# Weighing mutations in a nanobody against DndE

The target is DndE, a bacterial protein involved in the sulfur modification of DNA. The site addressed by the binder, a 116-residue nanobody, is mostly helical, with hydrophobic side chains lying among charged and polar ones.

Target sequence: MAQKSKTDTFKPGDPFPIDTIRVSERAKQQLITLKRNTGIEHWNVLCRWALCVSLQEPSKPPIEGESALSSLEMHWKTFAGHEEDAYKAVLLARVIKDFGTVSPSLISTQFRLHLHRGISRLAGKKIRSIEDLVRVAVDA

Starting nanobody: EVQLVESGGGLVQPGRSLTLSCAASGFTVLYDSMGWYRQAPGKQRELVAAIYLGLTYYADSVKGRFTISRDNAKNSIYLQMNSLRPEDTALYYCAAKEFGERPRYWGQGTQVTVSS

Structure prediction before any mutation:
């Protein structure tokens, strides 16, 4: 059995390990369609809804290799906006619930997996309006 | 133990306003999807408004008239109901869905009656 070395456990108060958010080329195309169909003007708002969809799903997001990255990127603070502390807390709580521990690499990986799963879930639905999007995100 | 306690219902004339409150205990409203549902006599329970991490939703029938909000310090959500109509008459429930968990928690409800 491989011995676990002294780990980079993340503690409250440590610098948050996510600085820049990038999405895959596939996810960018899905977001373009969602933006058109919902009338949501800003990418960060769409990504927040996508994250919320994935965080409420009981299963862990599957571990998947990343597709080619797109030019769609934003800073973490742009993504989180006025609710930065809440997004950090809810992501940490979900990681702890799923894995029993947190590390900077786990936080970064799980955020990416949740964001992309959420985008994929929304893309897999008949989203024709913001009401459709919300029903997937909160009523499921 | 999770508890949701609604208050603020009552009898009002059409066109008036009410504010419903839902005080939560046993969890933090910041982390959970919360919302207001209503059930009129003989009808199915329907989602009226929801809030999660600052994102909000409103049913078409209440858009522009109702506003959901969250107060983290008081661990509460609110529903400001303006321009009330007789069709808004219902038992209003607060509900919460803990993230990553399945059972939705419900309050006991508060009655809103709008009559001319």
């Amino acid at each position: 059995m491989a011995q676990k070395s002294k780990t980079d456990t993340f503690k409250p108060g440590d610098p948050f390990p996510i600085d820049t958010i990038r999405v895959s080329e596939r996810a960018k195309q899905q977001l373009i369609t969602l933006k058109r169909n919902t009338g949501i003007e800003h990418w960060n708002v769409l990504c927040r809804w996508a994250l919320c969809v994935s965080l409420q799903e009981p299963s862990k997001p599957p571990i998947e290799g990343e597709s080619a990255l797109s030019s769609l990127e934003m800073h973490w603070k742009t993504f989180a906006g006025h609710e930065e502390d809440a997004y950090k807390a809810v992501l940490l709580a979900r990681v702890i619930k799923d894995f029993g521990t947190v590390s900077p690499s786990l936080i970064s990986t799980q955020f990416r997996l949740h964001l992309h799963r959420g985008i994929s879930r929304l893309a897999g639905k008949k989203i024709r309006s913001i009401e459709d999007l919300v029903r997937v995100a909160v009523d499921a | 133990e999770v508890q949701l306690v609604e208050s603020g219902g009552g009898l009002v004339q059409p066109g008036r306003s009410l504010t419903l409150s839902c005080a939560a205990s046993g969890f933090t409203v910041l982390y959970d999807s919360m919302g207001w549902y209503r059930q009129a006599p003989g009808k199915q329970r329907e989602l009226v408004a929801a809030i999660y991490l600052g994102l909000t939703y409103y049913a078409d029938s209440v858009k522009g008239r109702f506003t959901i909000s969250r107060d983290n310090a008081k661990n509460s959500i609110y529903l400001q109901m303006n321009s009330l109509r007789p069709e808004d008459t219902a038992l209003y429930y607060c509900a919460a869905k803990e993230f990553g968990e399945r059972p939705r928690y419900w309050g006991q409800g508060t009655q809103v009656t709008v009559s001319s």

All structures and outcomes here are computed, and none has been confirmed by experiment. Residues are numbered sequentially along each chain, not by an antibody scheme. Each trial mutates the template, meaning the best nanobody so far.

## Trial 1: Y31Q

Binder Y31, in CDR1, rests against target A89 and V90. Were the binder to carry Y31Q, how would it fare relative to the template?

Prediction: Likely worse. Glutamine keeps only the contact with target V90, which binder F99 no longer touches. The aromatic ring probably covers this nonpolar patch better than a polar amide can.

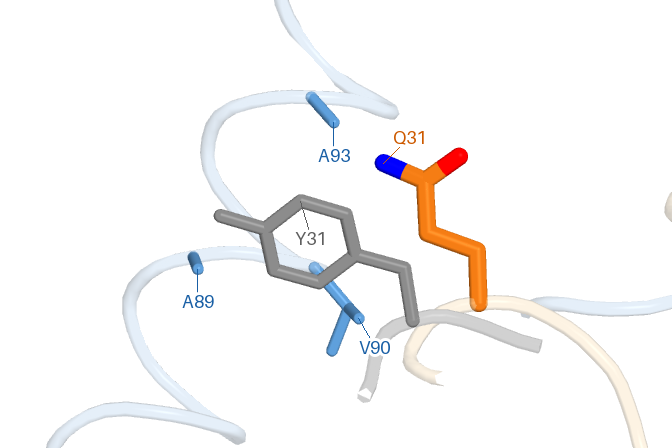
Y31Q, with the old side chain in gray, the new one in orange, and target A89, V90 and A93 in blue. These views use one predicted model apiece and draw its polar contacts as dashes; the description keeps to bonds found in a majority of the models.

## Trial 2: Y57R

In CDR2, binder Y57 lies against target E131 and V134. Does Y57R give a better, worse or equivalent binder?

Prediction: A far worse binder. The variant cannot be placed reliably on the target, so its contacts are unknown. Arginine might be expected to pair with target E131, but a flat ring over V134 may matter more.

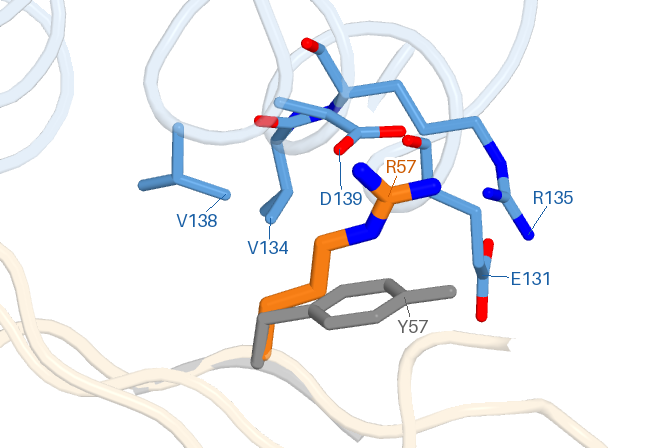
Y57R laid onto the earlier design's pose, near target E131, V134 and R135.

## Trial 3: L55I

Binder L55, also in CDR2, contacts target R48 and W49. What is the binding outcome of L55I?

Prediction: Impaired binding. No dependable pose emerges, so contacts cannot explain the loss. Since both residues are hydrophobic and equal in size, shape is a plausible cause.

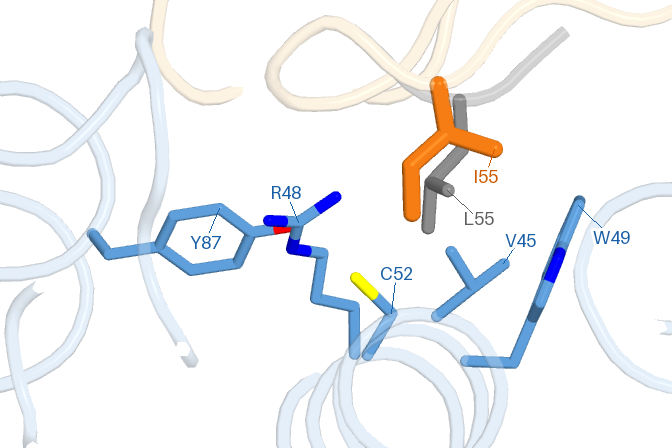
L55I beside target V45, R48 and W49.

## Trial 4: Y52I

Binder Y52, in CDR2, touches target C52 and Q56. Would Y52I make the binder better?

Prediction: Probably, yes. Isoleucine sits against target W49 and C52, while binder F99 gains target C52 and Q56 and leaves R94. The smaller side chain may suit this hydrophobic spot and free space for the phenylalanine. Y52I joins the template.

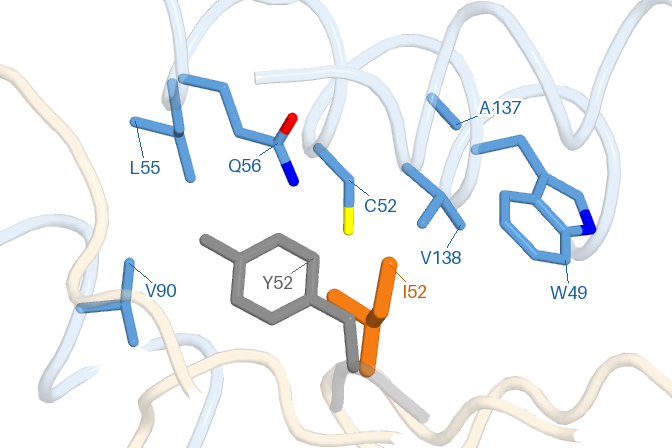
Y52I among target W49, C52 and Q56.

## Trial 5: L55V

Binder L55 still meets target R48 and W49. How would a binder carrying L55V fare against the new template?

Prediction: Likely on par. The pose shifts, placing valine against target I40, W49 and I130. Binder L53 gains packing and a backbone hydrogen bond with target W49, binder I52 trades target C52 for A137, and binder Y31 leaves target A89 and V90. Gains and losses seem to cancel, and leucine stays.

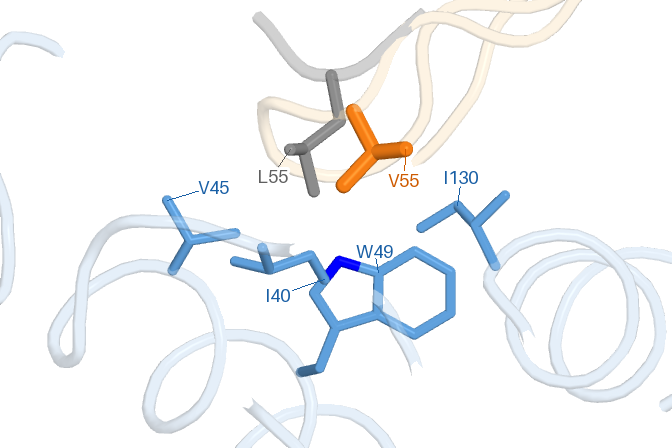
L55V near target I40, W49 and I130, with the old binder laid onto the new pose.

## Trial 6: R104E

In CDR3, binder R104 donates a hydrogen bond to the backbone of target V138. Is the R104E binder better, worse or equivalent?

Prediction: A worse binder. Glutamate loses that bond and brings a negative charge close to target D139, which probably repels it.

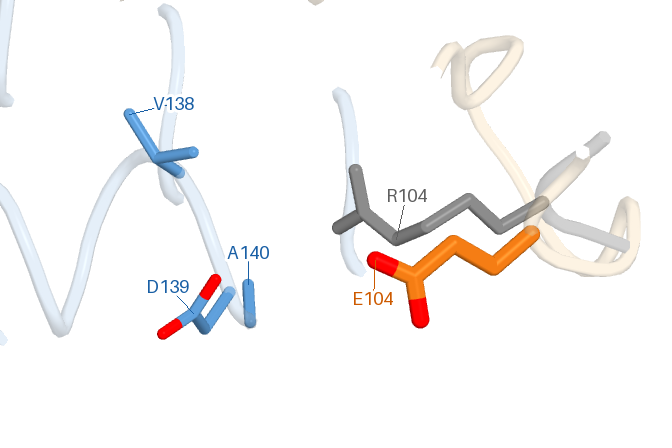
R104E beside target V138, D139 and A140.

## Trial 7: R104D

R104D puts a shorter acid in place of the arginine that bonds to the backbone of target V138. What happens to binding?

Prediction: Impaired binding. Aspartate makes no lasting contact with the target. Both acids give up an interaction and apparently offer nothing useful beside target D139.

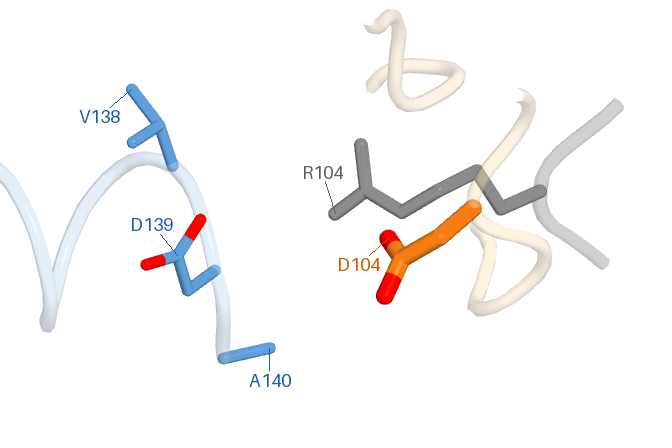
R104D with target V138, D139 and A140.

## Trial 8: F99I

Binder F99, in CDR3, nestles among target C52, L55, Q56 and V90. Would F99I improve the binder?

Prediction: Probably not; it looks unchanged. Isoleucine touches target L55, V90 and R94, so an aliphatic side chain seems adequate in this template. Phenylalanine is retained.

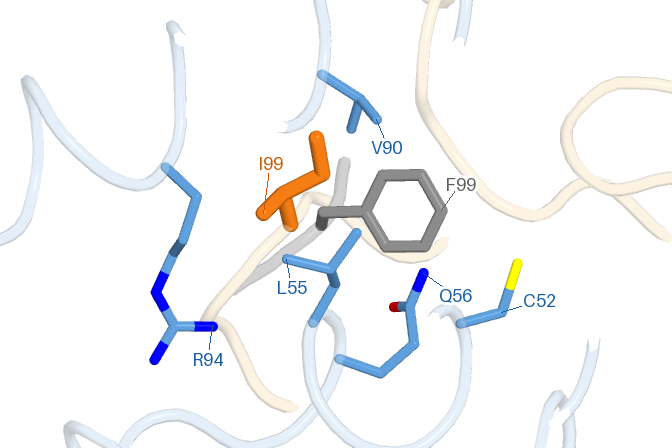
F99I among target C52, L55, Q56, V90 and R94.

## Trial 9: Y58D

Binder Y58, in CDR2, has no consistent contact with the target. Were the binder to carry Y58D, how would it compare with the template?

Prediction: Likely better. Aspartate has no steady partner on the target either, but binder R104 gains a salt bridge to target D139. The benefit is presumably indirect, and the contacts do not show how it arises. The template now carries Y52I/Y58D.

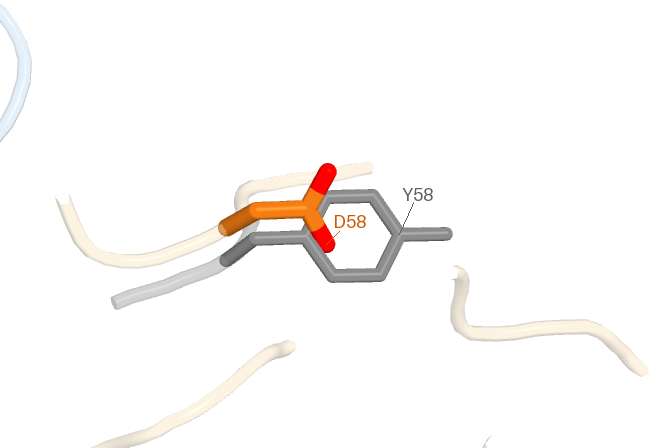
Y58D, with no target residue close enough to draw.

## Trial 10: E101I

Binder E101, in CDR3, only grazes target P58 and K97. Does E101I yield a better, worse or equivalent binder?

Prediction: Equivalent. Isoleucine brushes target Q56, and binder I52 loses contact with target W49. Such light contact may explain why the charge is dispensable here. The template keeps glutamate.

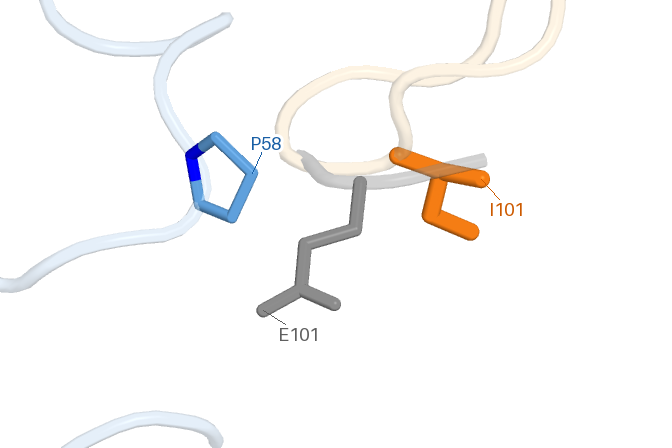
E101I near target P58.

## Trial 11: R104F

Binder R104 now lies against target D139, forms a salt bridge with it, and hydrogen-bonds to the backbone of target V138. How does R104F affect binding?

Prediction: Impaired binding. Phenylalanine rests on target V138 and D139 but can make neither polar interaction. A bulky nonpolar ring probably suits this acidic spot poorly.

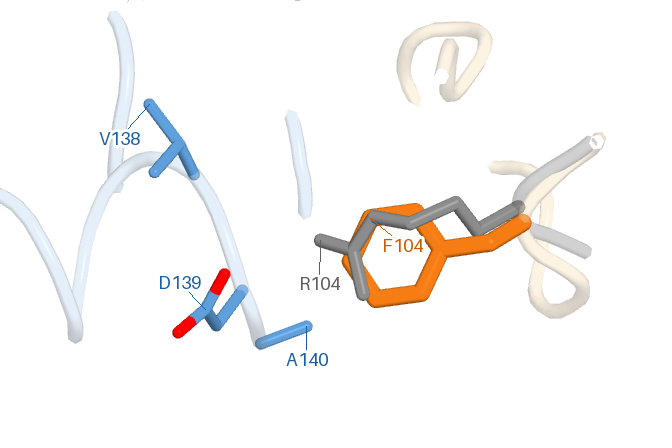
R104F next to target V138, D139 and A140.

## Trial 12: I52V

Binder I52 contacts target W49 and C52. Would I52V, one carbon shorter, make the binder better?

Prediction: Probably not; it looks unchanged. Valine keeps both contacts, although binder Y31 loses target V90. Either compact hydrophobic residue appears to fit, and isoleucine stays.

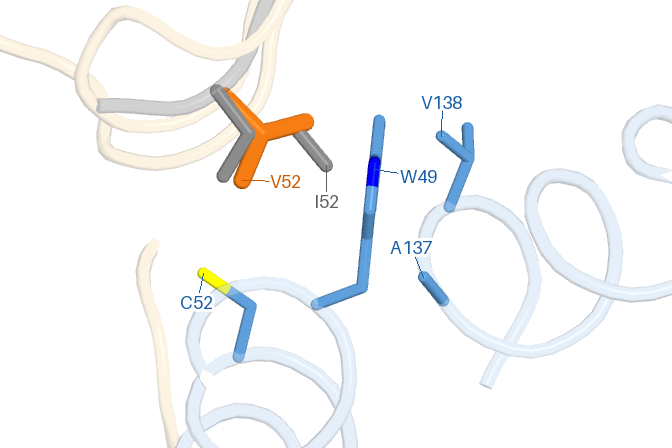
I52V among target W49, C52, A137 and V138.

## Trial 13: D32G

Binder D32, in CDR1, makes no stable contact with the target. How would a binder with D32G fare relative to the template?

Prediction: Likely better. Glycine makes no stable contact either, but binder S33 gains a hydrogen bond to target Q56, and binder K97 gains one to that residue's backbone. Binder I52 leaves target W49, binder L53 loses its backbone hydrogen bond to target Y87, and binder framework residue R70 loses its salt bridge to target E83. Glycine's flexibility, or the removal of a charge, may let the loops settle around target Q56. D32G is carried forward.

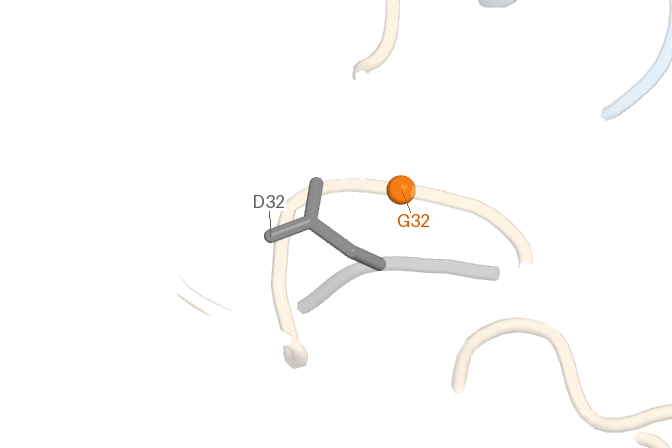
D32G, with no target residue near enough to be shown.

## Trial 14: R104N

In this template, binder R104 forms a salt bridge with target D139. Is the R104N binder better, worse or equivalent?

Prediction: Equivalent. Asparagine touches target A140. Binder I52 regains target W49 but leaves A137 and V138, and binder K97 loses its bond to target Q56. A neutral polar residue can apparently stand in for the positive charge, at least in this template. Arginine remains.

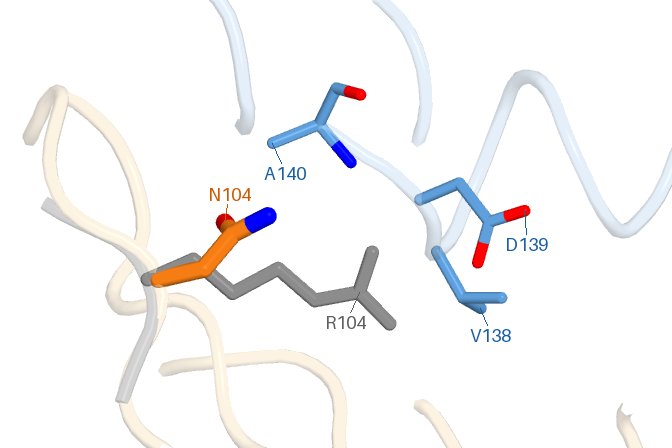
R104N alongside target V138, D139 and A140.

## Trial 15: F99I

With Y58D and D32G in place, binder F99 contacts target L55, Q56 and V90. What is the binding outcome of F99I here?

Prediction: Impaired binding. Isoleucine touches the same residues, and binder L53 regains its backbone hydrogen bond to target Y87, so the contacts do not explain the drop. The contrast with trial 8 suggests that the ring's value depends on the rest of the binder.

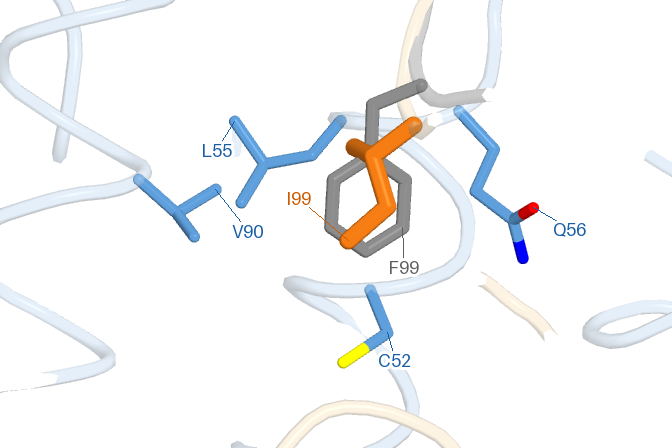
F99I beside target C52, L55, Q56 and V90.

## Trial 16: L30N

Binder L30, in CDR1, lightly touches target A86 and V90. Would L30N improve the binder?

Prediction: Probably not; it looks unchanged. Asparagine skims target E83, A86 and V90, and binder R70 regains its salt bridge to target E83. Binder Y31 loses target A89, while binder I52 exchanges target A137 and V138 for W49. The position seems peripheral, and leucine is kept.

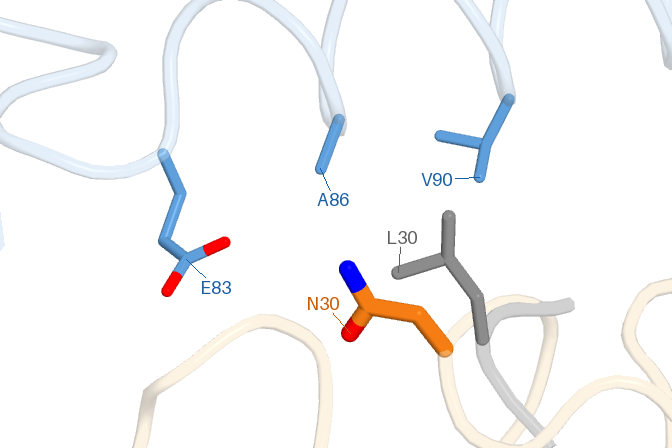
L30N near target E83, A86 and V90.

## Which design ranks highest?

The nanobody carrying D32G/Y52I/Y58D is predicted to be far better than the starting design, and its interface is modelled with confidence.

Final sequence: EVQLVESGGGLVQPGRSLTLSCAASGFTVLYGSMGWYRQAPGKQRELVAAIILGLTYDADSVKGRFTISRDNAKNSIYLQMNSLRPEDTALYYCAAKEFGERPRYWGQGTQVTVSS

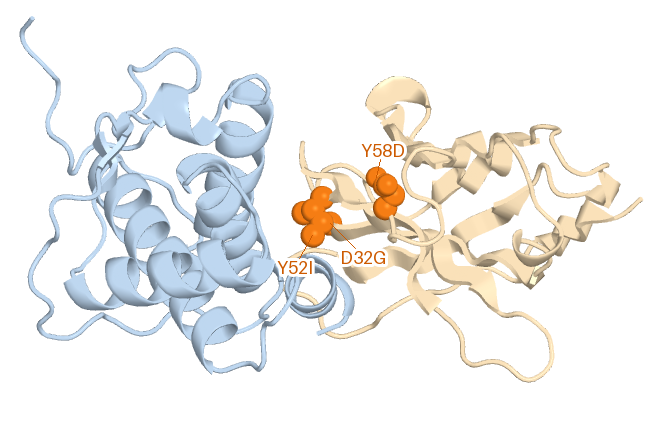
The whole final complex, with the target in pale blue, the binder in pale orange and the changes D32G/Y52I/Y58D as orange spheres.

## What does this target want from a binder?

The predictions favor a hydrophobic core at the interface. Binder Y31 covers target A89 and V90, binder L53 meets target C52, A86, Y87 and V90, and binder Y57 lies on target E131 and V134. Binder position 52, against target C52, does better with compact isoleucine than with tyrosine, and valine serves about as well. Leucine suits binder position 55, against target R48 and W49, though valine matches it in a shifted pose. Phenylalanine is the safer choice at binder position 99, against target L55, Q56 and V90.

Polar contacts surround this core. Binder S33, K97 and G100 hydrogen-bond to target Q56, and binder R104 pairs with target D139, although asparagine is tolerated in its place. Binder E101 forms a salt bridge with target K97 in the final model, yet it tolerates the one substitution tried, as does binder L30. Glycine at binder position 32 and aspartate at 58 are favored without steady contacts of their own.

The changes that the predictions advise against in the binder are arginine at 57 above all, then glutamine at 31, isoleucine at 55, isoleucine at 99 in the final template, and an acid or phenylalanine at 104.